Single mutations in a nanobody directed at a bacterial peptidyl-prolyl cis-trans isomerase

The target is a bacterial peptidyl-prolyl cis-trans isomerase.

Target sequence: MPKPGIKIISEETGSGPEPKKDDRVRVIYDIQLNRGDYLVQDAESVFTLDDREIIAGFRYGLEGMRVGGTRRFRAGPHLCYRELESQKVPKNAVLIFDVKQLDILPPA

Starting nanobody, numbered sequentially along the chain: EVQLVESGGGLVQTGDSLRLSCAASGSSDVIRESAWFRQAPGKQRELVARVDFVGGKEYADFAKVRFTISRDTAKQTVYLQMSSLRPEDTAVYYCAVRIGYNLYWGQGTQVTVSS

In silico complex, binder last:
């Protein structure tokens, strides 16, 4: 079940393992404004899944993804706006994430 | 036009802490990545730490335990908290930010650690 404020638009379940809490993962992602403009495209991130410094909408939307999977999801504004506020990102923006789960990595 | 202002460097003693700040202004796009690099005399510039758009972090091996990168996205500011400083940490520290496909550099701030 997705976390509150997350709406899954589409997904393909990966054939690989599901990461556990405290695992490091590598993903590739796009982020769009609800109106379609890209904020970020083809970006890679490596992080620890339960790191609270990760944008809450991103962290919540990725929950349960398996390696090899993809997920497109919408995150509500209060999950994202404080960490993404800028001239280009309106306050209270709804963001669309498109994520591919690539790997579980060894601990840093 | 993008401008980066670094601050927080200085002369300190072994074991001391310092907090470096880098404030970005003039951007019309989001900051996709922020990083700290350092360069000691006669050496190549090397990554210290980076933080990406969603908050993922990477540290050089020498920094993993003693340094912490963080950011305040509302202020468009990235920080480097340095602890347990050693003479070998003496270098000019540069912030770098990626906006769009462009990489921007600060002018650098000197950190000198005396024994």
């Amino acid at each position: 079940m997705p976390k509150p404020g997350i709406k899954i638009i589409s997904e393909e379940t990966g054939s690989g393992p599901e990461p556990k809490k405290d695992d490091r993962v590598r993903v590739i992602y796009d982020i769009q404004l609800n109106r379609g403009d890209y904020l970020v495209q083809d970006a890679e991130s490596v992080f620890t899944l339960d790191d609270r410094e990760i944008i809450a909408g991103f962290r919540y939307g990725l929950e349960g993804m398996r390696v090899g999977g993809t997920r497109r999801f919408r995150a509500g504004p209060h999950l994202c706006y404080r960490e993404l506020e800028s001239q280009k990102v309106p306050k209270n923006a709804v963001l669309i994430f498109d994520v591919k789960q690539l790997d579980i990595l060894p601990p840093a | 036009e993008v401008q980066l202002v670094e601050s927080g460097g200085g002369l300190v003693q072994t074991g001391d802490s310092l907090r470096l700040s880098c404030a970005a202004s003039g951007s019309s796009d989001v900051i996709r990545e922020s990083a700290w690099f350092r360069q000691a005399p006669g050496k190549q510039r090397e990554l210290v730490a980076r933080v990406d758009f969603v908050g993922g972090k990477e540290y050089a091996d020498f920094a993993k335990v003693r340094f912490t990168i963080s950011r305040d996205t509302a202020k468009q500011t990235v920080y480097l908290q340095m602890s347990s400083l050693r003479p070998e940490d003496t270098a000019v520290y540069y912030c770098a930010v990626r906006i769009g496909y462009n990489l921007y550099w600060g002018q650098g701030t000197q950190v000198t650690v005396s024994s």

All structures and changes in binding described here are predicted, not measured.

Asp52Asn, in CDR2, is predicted to bind far more weakly than the starting design, which serves as the parent. The aspartate rests against target Ser45 and hydrogen-bonds to it, whereas the asparagine bonds to target Tyr29. The pose shifts, and binder Phe53 trades target Ile31 and Val40 for Leu39 and Leu95. The similarly sized amide seems unable to hold the loop as the carboxylate does.

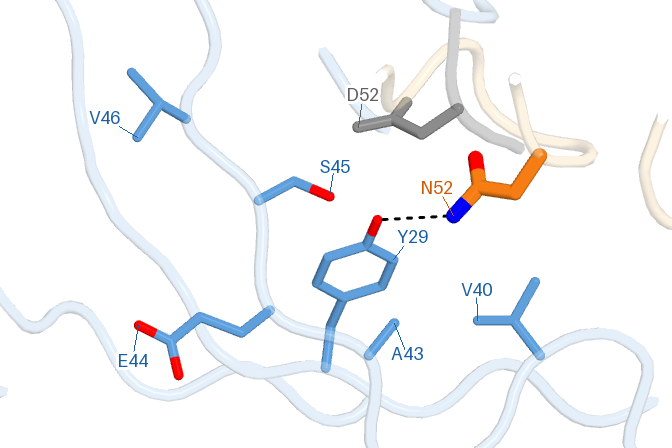
Asp52Asn near target Tyr29, Ser45 and Val46, with the old side chain in gray, the new one in orange and target residues in blue. Here and below, any dashes link polar atoms that lie close in one sampled model; the text goes by what most predictions agree on, which may be fewer bonds.

Ser28Asn, in CDR1, ranks level with the parent. The serine only grazes target Gln87 and Lys88, and the longer asparagine settles against Gln87. This extra contact between polar side chains apparently adds little, and the parent stands.

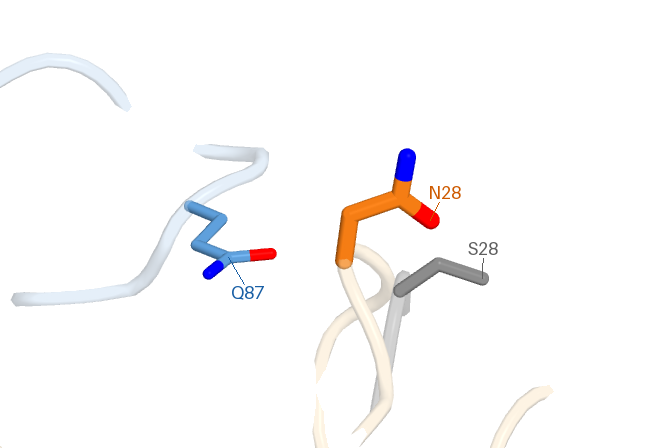
Ser28Asn beside target Gln87.

Gly55Lys, in CDR2, is expected to reduce affinity sharply. The glycine lies just within reach of target Glu53 and Ile54, and the lysine variant cannot be placed reliably. Although a lysine might pair with the glutamate, the loop probably needs the small size or backbone freedom of glycine.

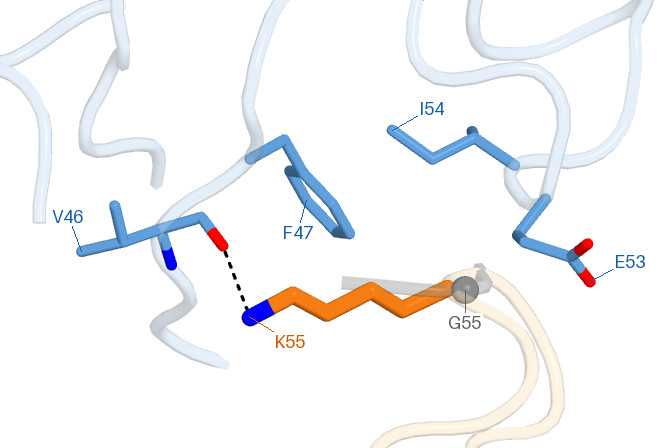
Gly55Lys with target Val46, Phe47, Glu53 and Ile54.

Val54Ser, also in CDR2, is inferior by the score. The valine nestles among target Tyr29, Ile55 and Phe58 and makes a main-chain hydrogen bond with Ile55. Serine keeps that bond and the Phe58 contact and adds a hydrogen bond to Tyr29, but the pose moves. CDR1 gains contacts with target Gln87 and Lys88, while binder Asp52 loses its bond to target Ser45 and binder Phe53 leaves target Ile31 and Val40. A small hydroxyl appears to be a poor substitute for nonpolar bulk in this hydrophobic patch.

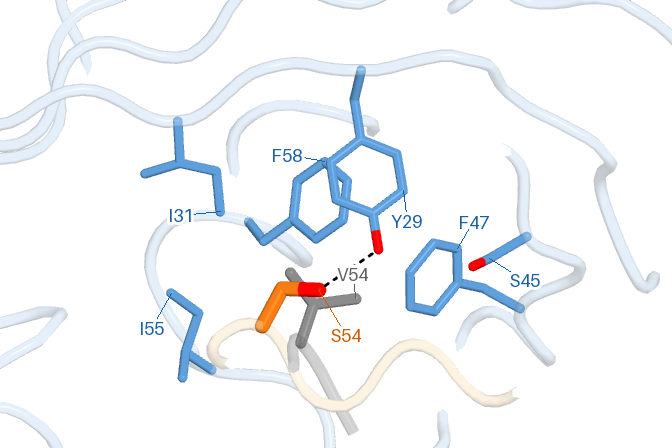
Val54Ser among target Tyr29, Ile55 and Phe58.

Ser28Asp leaves predicted affinity about the same. Where the serine made only glancing contact, the aspartate uses its backbone to hydrogen-bond with target Ser86 and Lys88. Binder Phe53 and Arg71 pick up target Tyr81, while framework Thr73 lets go of target Glu83. The gains and losses may cancel, and the mutation is not kept.

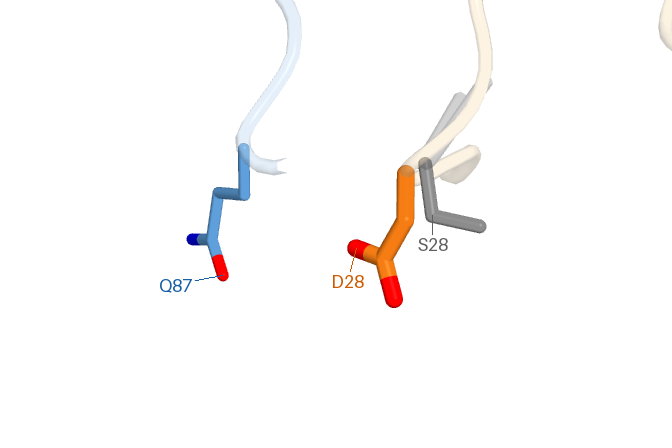
Ser28Asp beside target Gln87.

Gly56Glu, in CDR2, ranks far lower than the parent. The glycine skims target Ser45, Val46, Phe47 and Ile54, and with glutamate no dependable binding mode emerges. A long, charged side chain probably has no room so close to the target strand. Sparse contacts evidently do not mean that a position is free to vary.

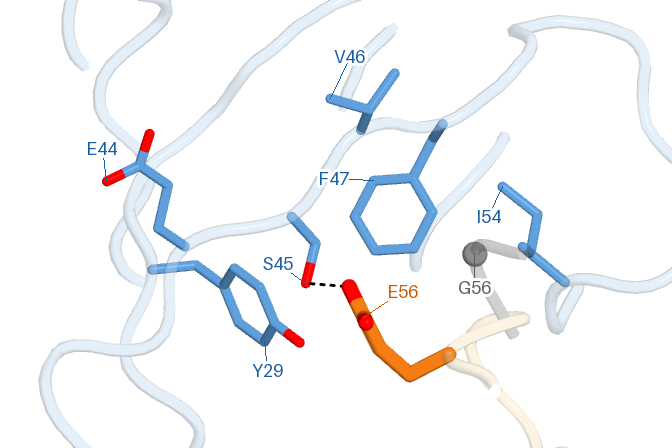
Gly56Glu with target Ser45, Val46, Phe47 and Ile54.

Asp52Gly is predicted to bind much more weakly. It removes the side chain that meets target Ser45, and the model no longer settles on a complex. Together with the asparagine variant, this suggests that the carboxylate itself matters, perhaps both for hydrogen bonding and for shaping CDR2.

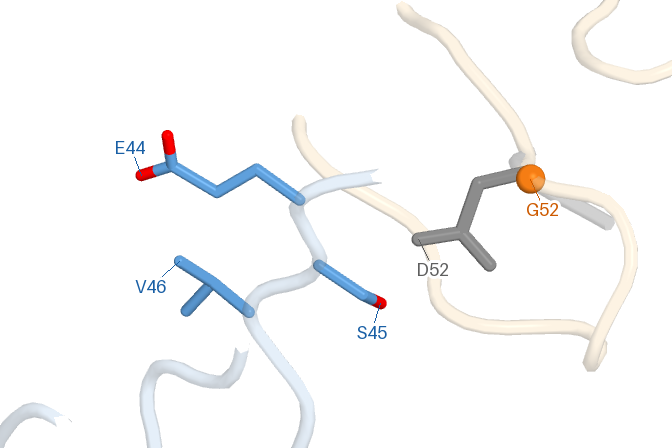
Asp52Gly with target Glu44, Ser45 and Val46.

Phe53His, in CDR2, is greatly inferior by the score. The phenyl ring lies against target Ile31, Val40 and Leu84, all aliphatic, while the placement of the histidine variant is uncertain. Histidine is also aromatic, but its smaller, polar ring is likely to be a poor match for these neighbors.

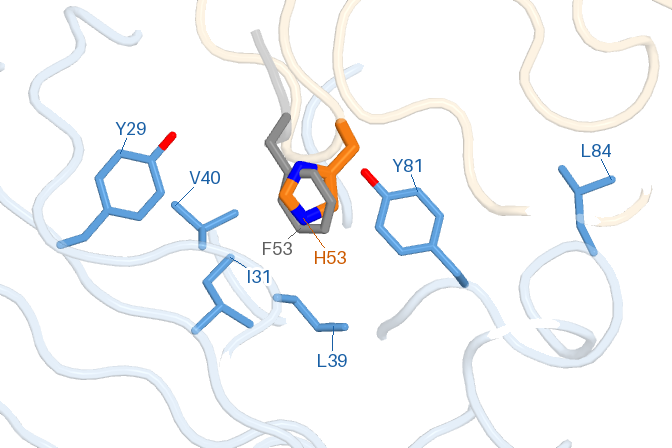
Phe53His among target Ile31, Val40 and Leu84.

Ser27Ala, in CDR1, is essentially neutral by the score. The serine only brushes target Gln87, and the alanine has no lasting contact with the target. The hydroxyl seems dispensable, and the starting design remains the parent.

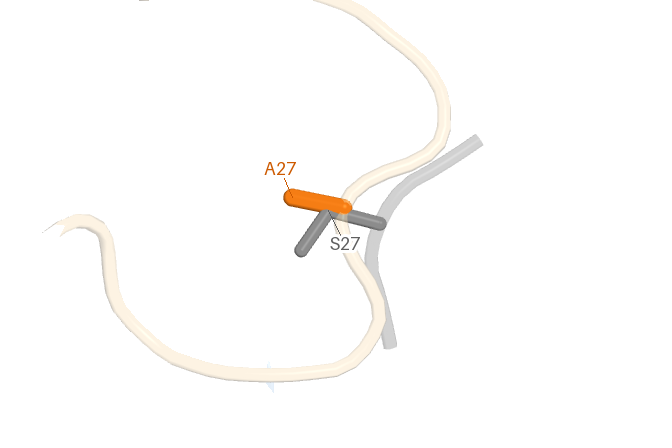
Ser27Ala, with no target residue close enough to be drawn.

Arg32Ala, in CDR1, is expected to enhance affinity, and this variant becomes the parent. Both side chains touch target Val40, so the contact does not require arginine's length or charge. Elsewhere, binder Asp52 and the backbone of binder Phe53 gain hydrogen bonds to target Tyr29, and binder Glu58 comes to rest on target Val46, while binder Thr73 loses its packing with target Glu83. Removing a bulky, charged group from beside a nonpolar residue may let CDR2 seat itself better.

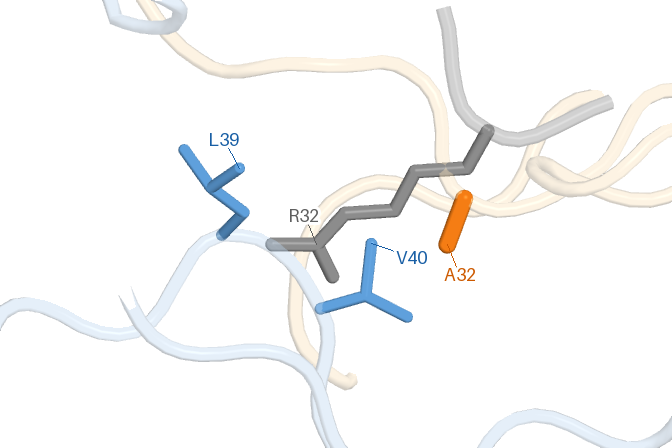
Arg32Ala beside target Leu39 and Val40.

Tyr101Arg, in CDR3, ranks about the same as the new parent and is not adopted. The tyrosine lies against target Asp42 and hydrogen-bonds to it. Arginine forms no salt bridge with that aspartate and only just reaches target Gln41. Binder Ser28 gains a main-chain bond with target Lys88, and binder Asp52 loses its bond to target Tyr29. The tyrosine's contacts can thus be given up at little predicted cost, at least with this replacement.

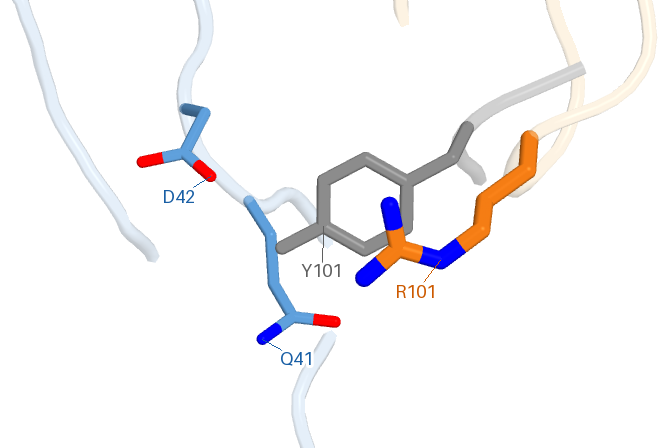
Tyr101Arg with target Gln41 and Asp42.

Leu103Val, in CDR3, is predicted to bind more tightly and is carried forward with Ala32 as the parent. Neither leucine nor valine makes sustained contact with the target. The gains lie elsewhere: binder Phe53 and Thr73 both meet target Gln87, and Thr73 hydrogen-bonds to target Ser86. The β-branched valine may alter how CDR3 sits on the nanobody, but the contacts do not establish a mechanism.

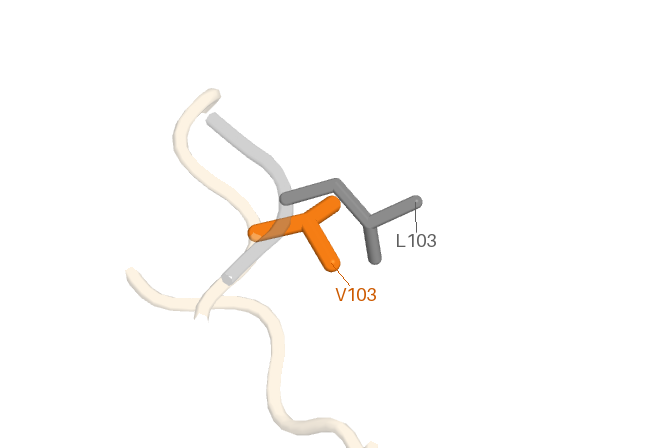
Leu103Val, with no target residue near enough to be shown.

Ala32Arg, which restores the original residue in the Val103 background, ranks much lower. In this parent the alanine touches target Val40 only lightly, and the arginine reaches out to hydrogen-bond with the backbone of target Gln41. Binder Thr73 bonds to the backbone of target Glu83, but binder Asp52 and Phe53 lose their bonds to target Tyr29, and binder Arg50 loses its bond to the backbone of target Glu44. The Tyr29 bonds that came with alanine leave with it, supporting the idea that arginine here hinders the fit of CDR2.

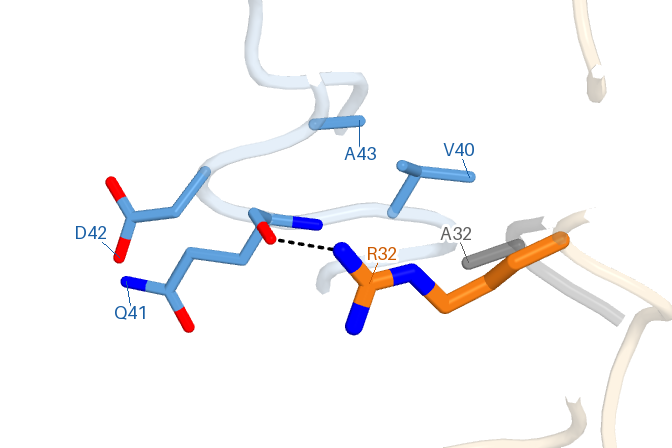
Ala32Arg with target Val40, Gln41 and Asp42.

Ile31Thr, in CDR1, is expected to reduce affinity greatly. The isoleucine has only a marginal contact with target Gln87, while the threonine lies against target Tyr81 in a displaced pose. Binder Phe53 moves toward target Tyr81 and Leu95 and away from Gln87, and binder Asp52 and Val54 lose their hydrogen bonds to target Tyr29. The isoleucine's own target contact hardly explains so large an effect, and its nonpolar bulk may instead support the binding loops.

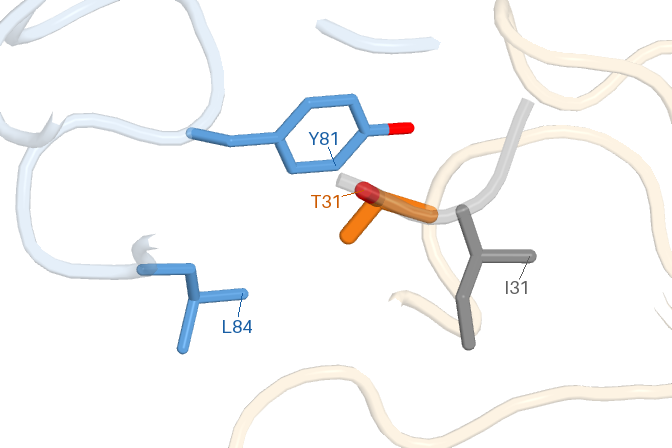
Ile31Thr near target Tyr81 and Leu84, with the old binder laid onto the new pose.

Tyr101Leu is inferior to the parent by the score. The tyrosine covers target Gln41 and Asp42 and hydrogen-bonds to the latter, whereas leucine keeps no stable contact. Binder Arg98 also loses its bond to the backbone of target Asp42. Since arginine was tolerated here in the previous parent, a long side chain with a polar tip may suit this polar target loop better than a purely aliphatic one.

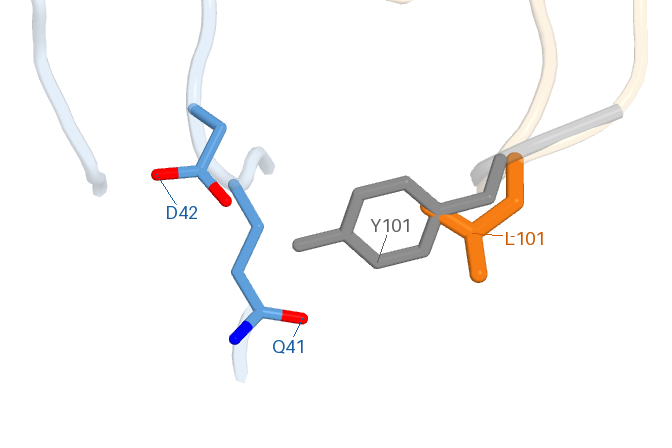
Tyr101Leu with target Gln41 and Asp42.

Arg98Pro, in CDR3, is predicted to weaken binding severely. The arginine hydrogen-bonds to the backbone of target Gln41 and Asp42, and the proline variant yields no trustworthy arrangement. Proline cannot donate hydrogen bonds and also constrains the main chain, so lost bonds, a distorted CDR3 or both could be responsible.

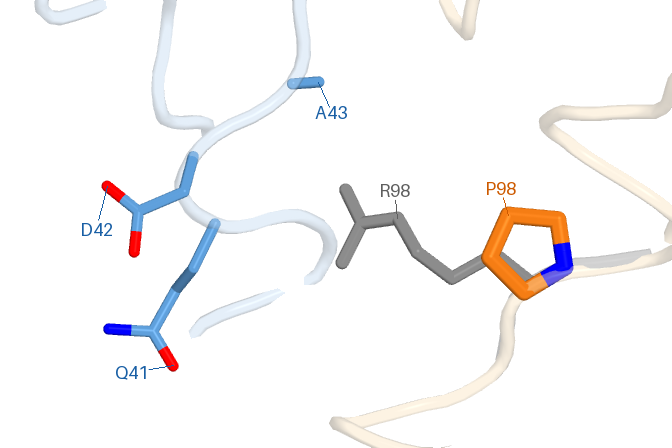
Arg98Pro with target Gln41, Asp42 and Ala43, the variant laid onto the parent's pose.

Gly55Val ranks far below the parent. The glycine sits at the edge of target Glu53 and Ile54, but the valine variant docks differently, with the new side chain against target Val40 and Tyr81. These contacts belong to another binding mode and are not additions to the existing one. As with lysine, the original arrangement seems unable to accommodate a side chain of this size.

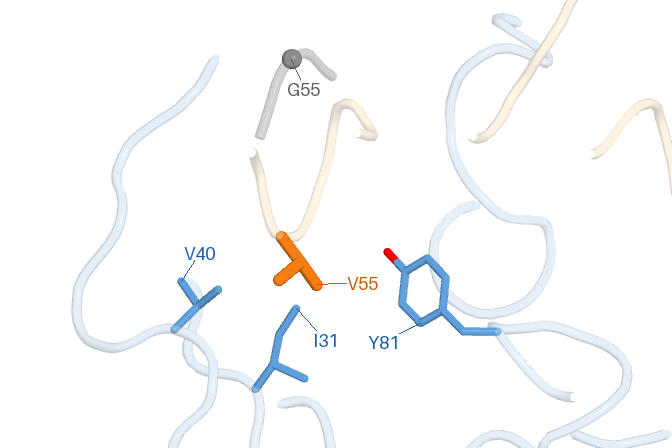
Gly55Val with target Ile31, Val40 and Tyr81, the old binder laid onto the new pose.

The best design carries Arg32Ala and Leu103Val. It ranks far higher than the starting nanobody, and its interface is predicted with confidence.

Final sequence: EVQLVESGGGLVQTGDSLRLSCAASGSSDVIAESAWFRQAPGKQRELVARVDFVGGKEYADFAKVRFTISRDTAKQTVYLQMSSLRPEDTAVYYCAVRIGYNVYWGQGTQVTVSS

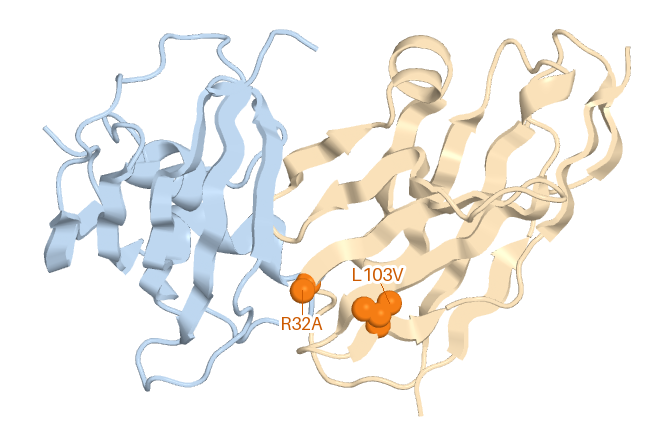
The whole final complex, with the target in pale blue, the binder in pale orange and the side chains that differ from the start as orange spheres.

The predictions favor an interface carried by CDR2. On the binder, they call for aspartate at 52 to bond with target Tyr29 and Ser45, a nonpolar aromatic ring at 53 against target Ile31, Val40 and Leu84, and a hydrophobic side chain at 54 against target Tyr29, Ile55 and Phe58, followed by glycines at 55 and 56. Binder Lys57 and Glu58 form modelled salt bridges with target Glu53 and Arg26, respectively, although neither was varied. In CDR3, binder Arg98 and a polar-tipped residue at 101 suit the target's Gln41–Asp42 loop. Binder Ile31, a small Ala32 and Val103 are favored despite little or no direct contact, while positions 27 and 28 tolerate the small changes tried. The predictions argue against replacing the CDR2 glycines, putting polar groups at 31, 53 or 54, and using arginine at 32, proline at 98 or leucine at 101. A new contact is not expected to help when it comes at the cost of the fit of CDR2.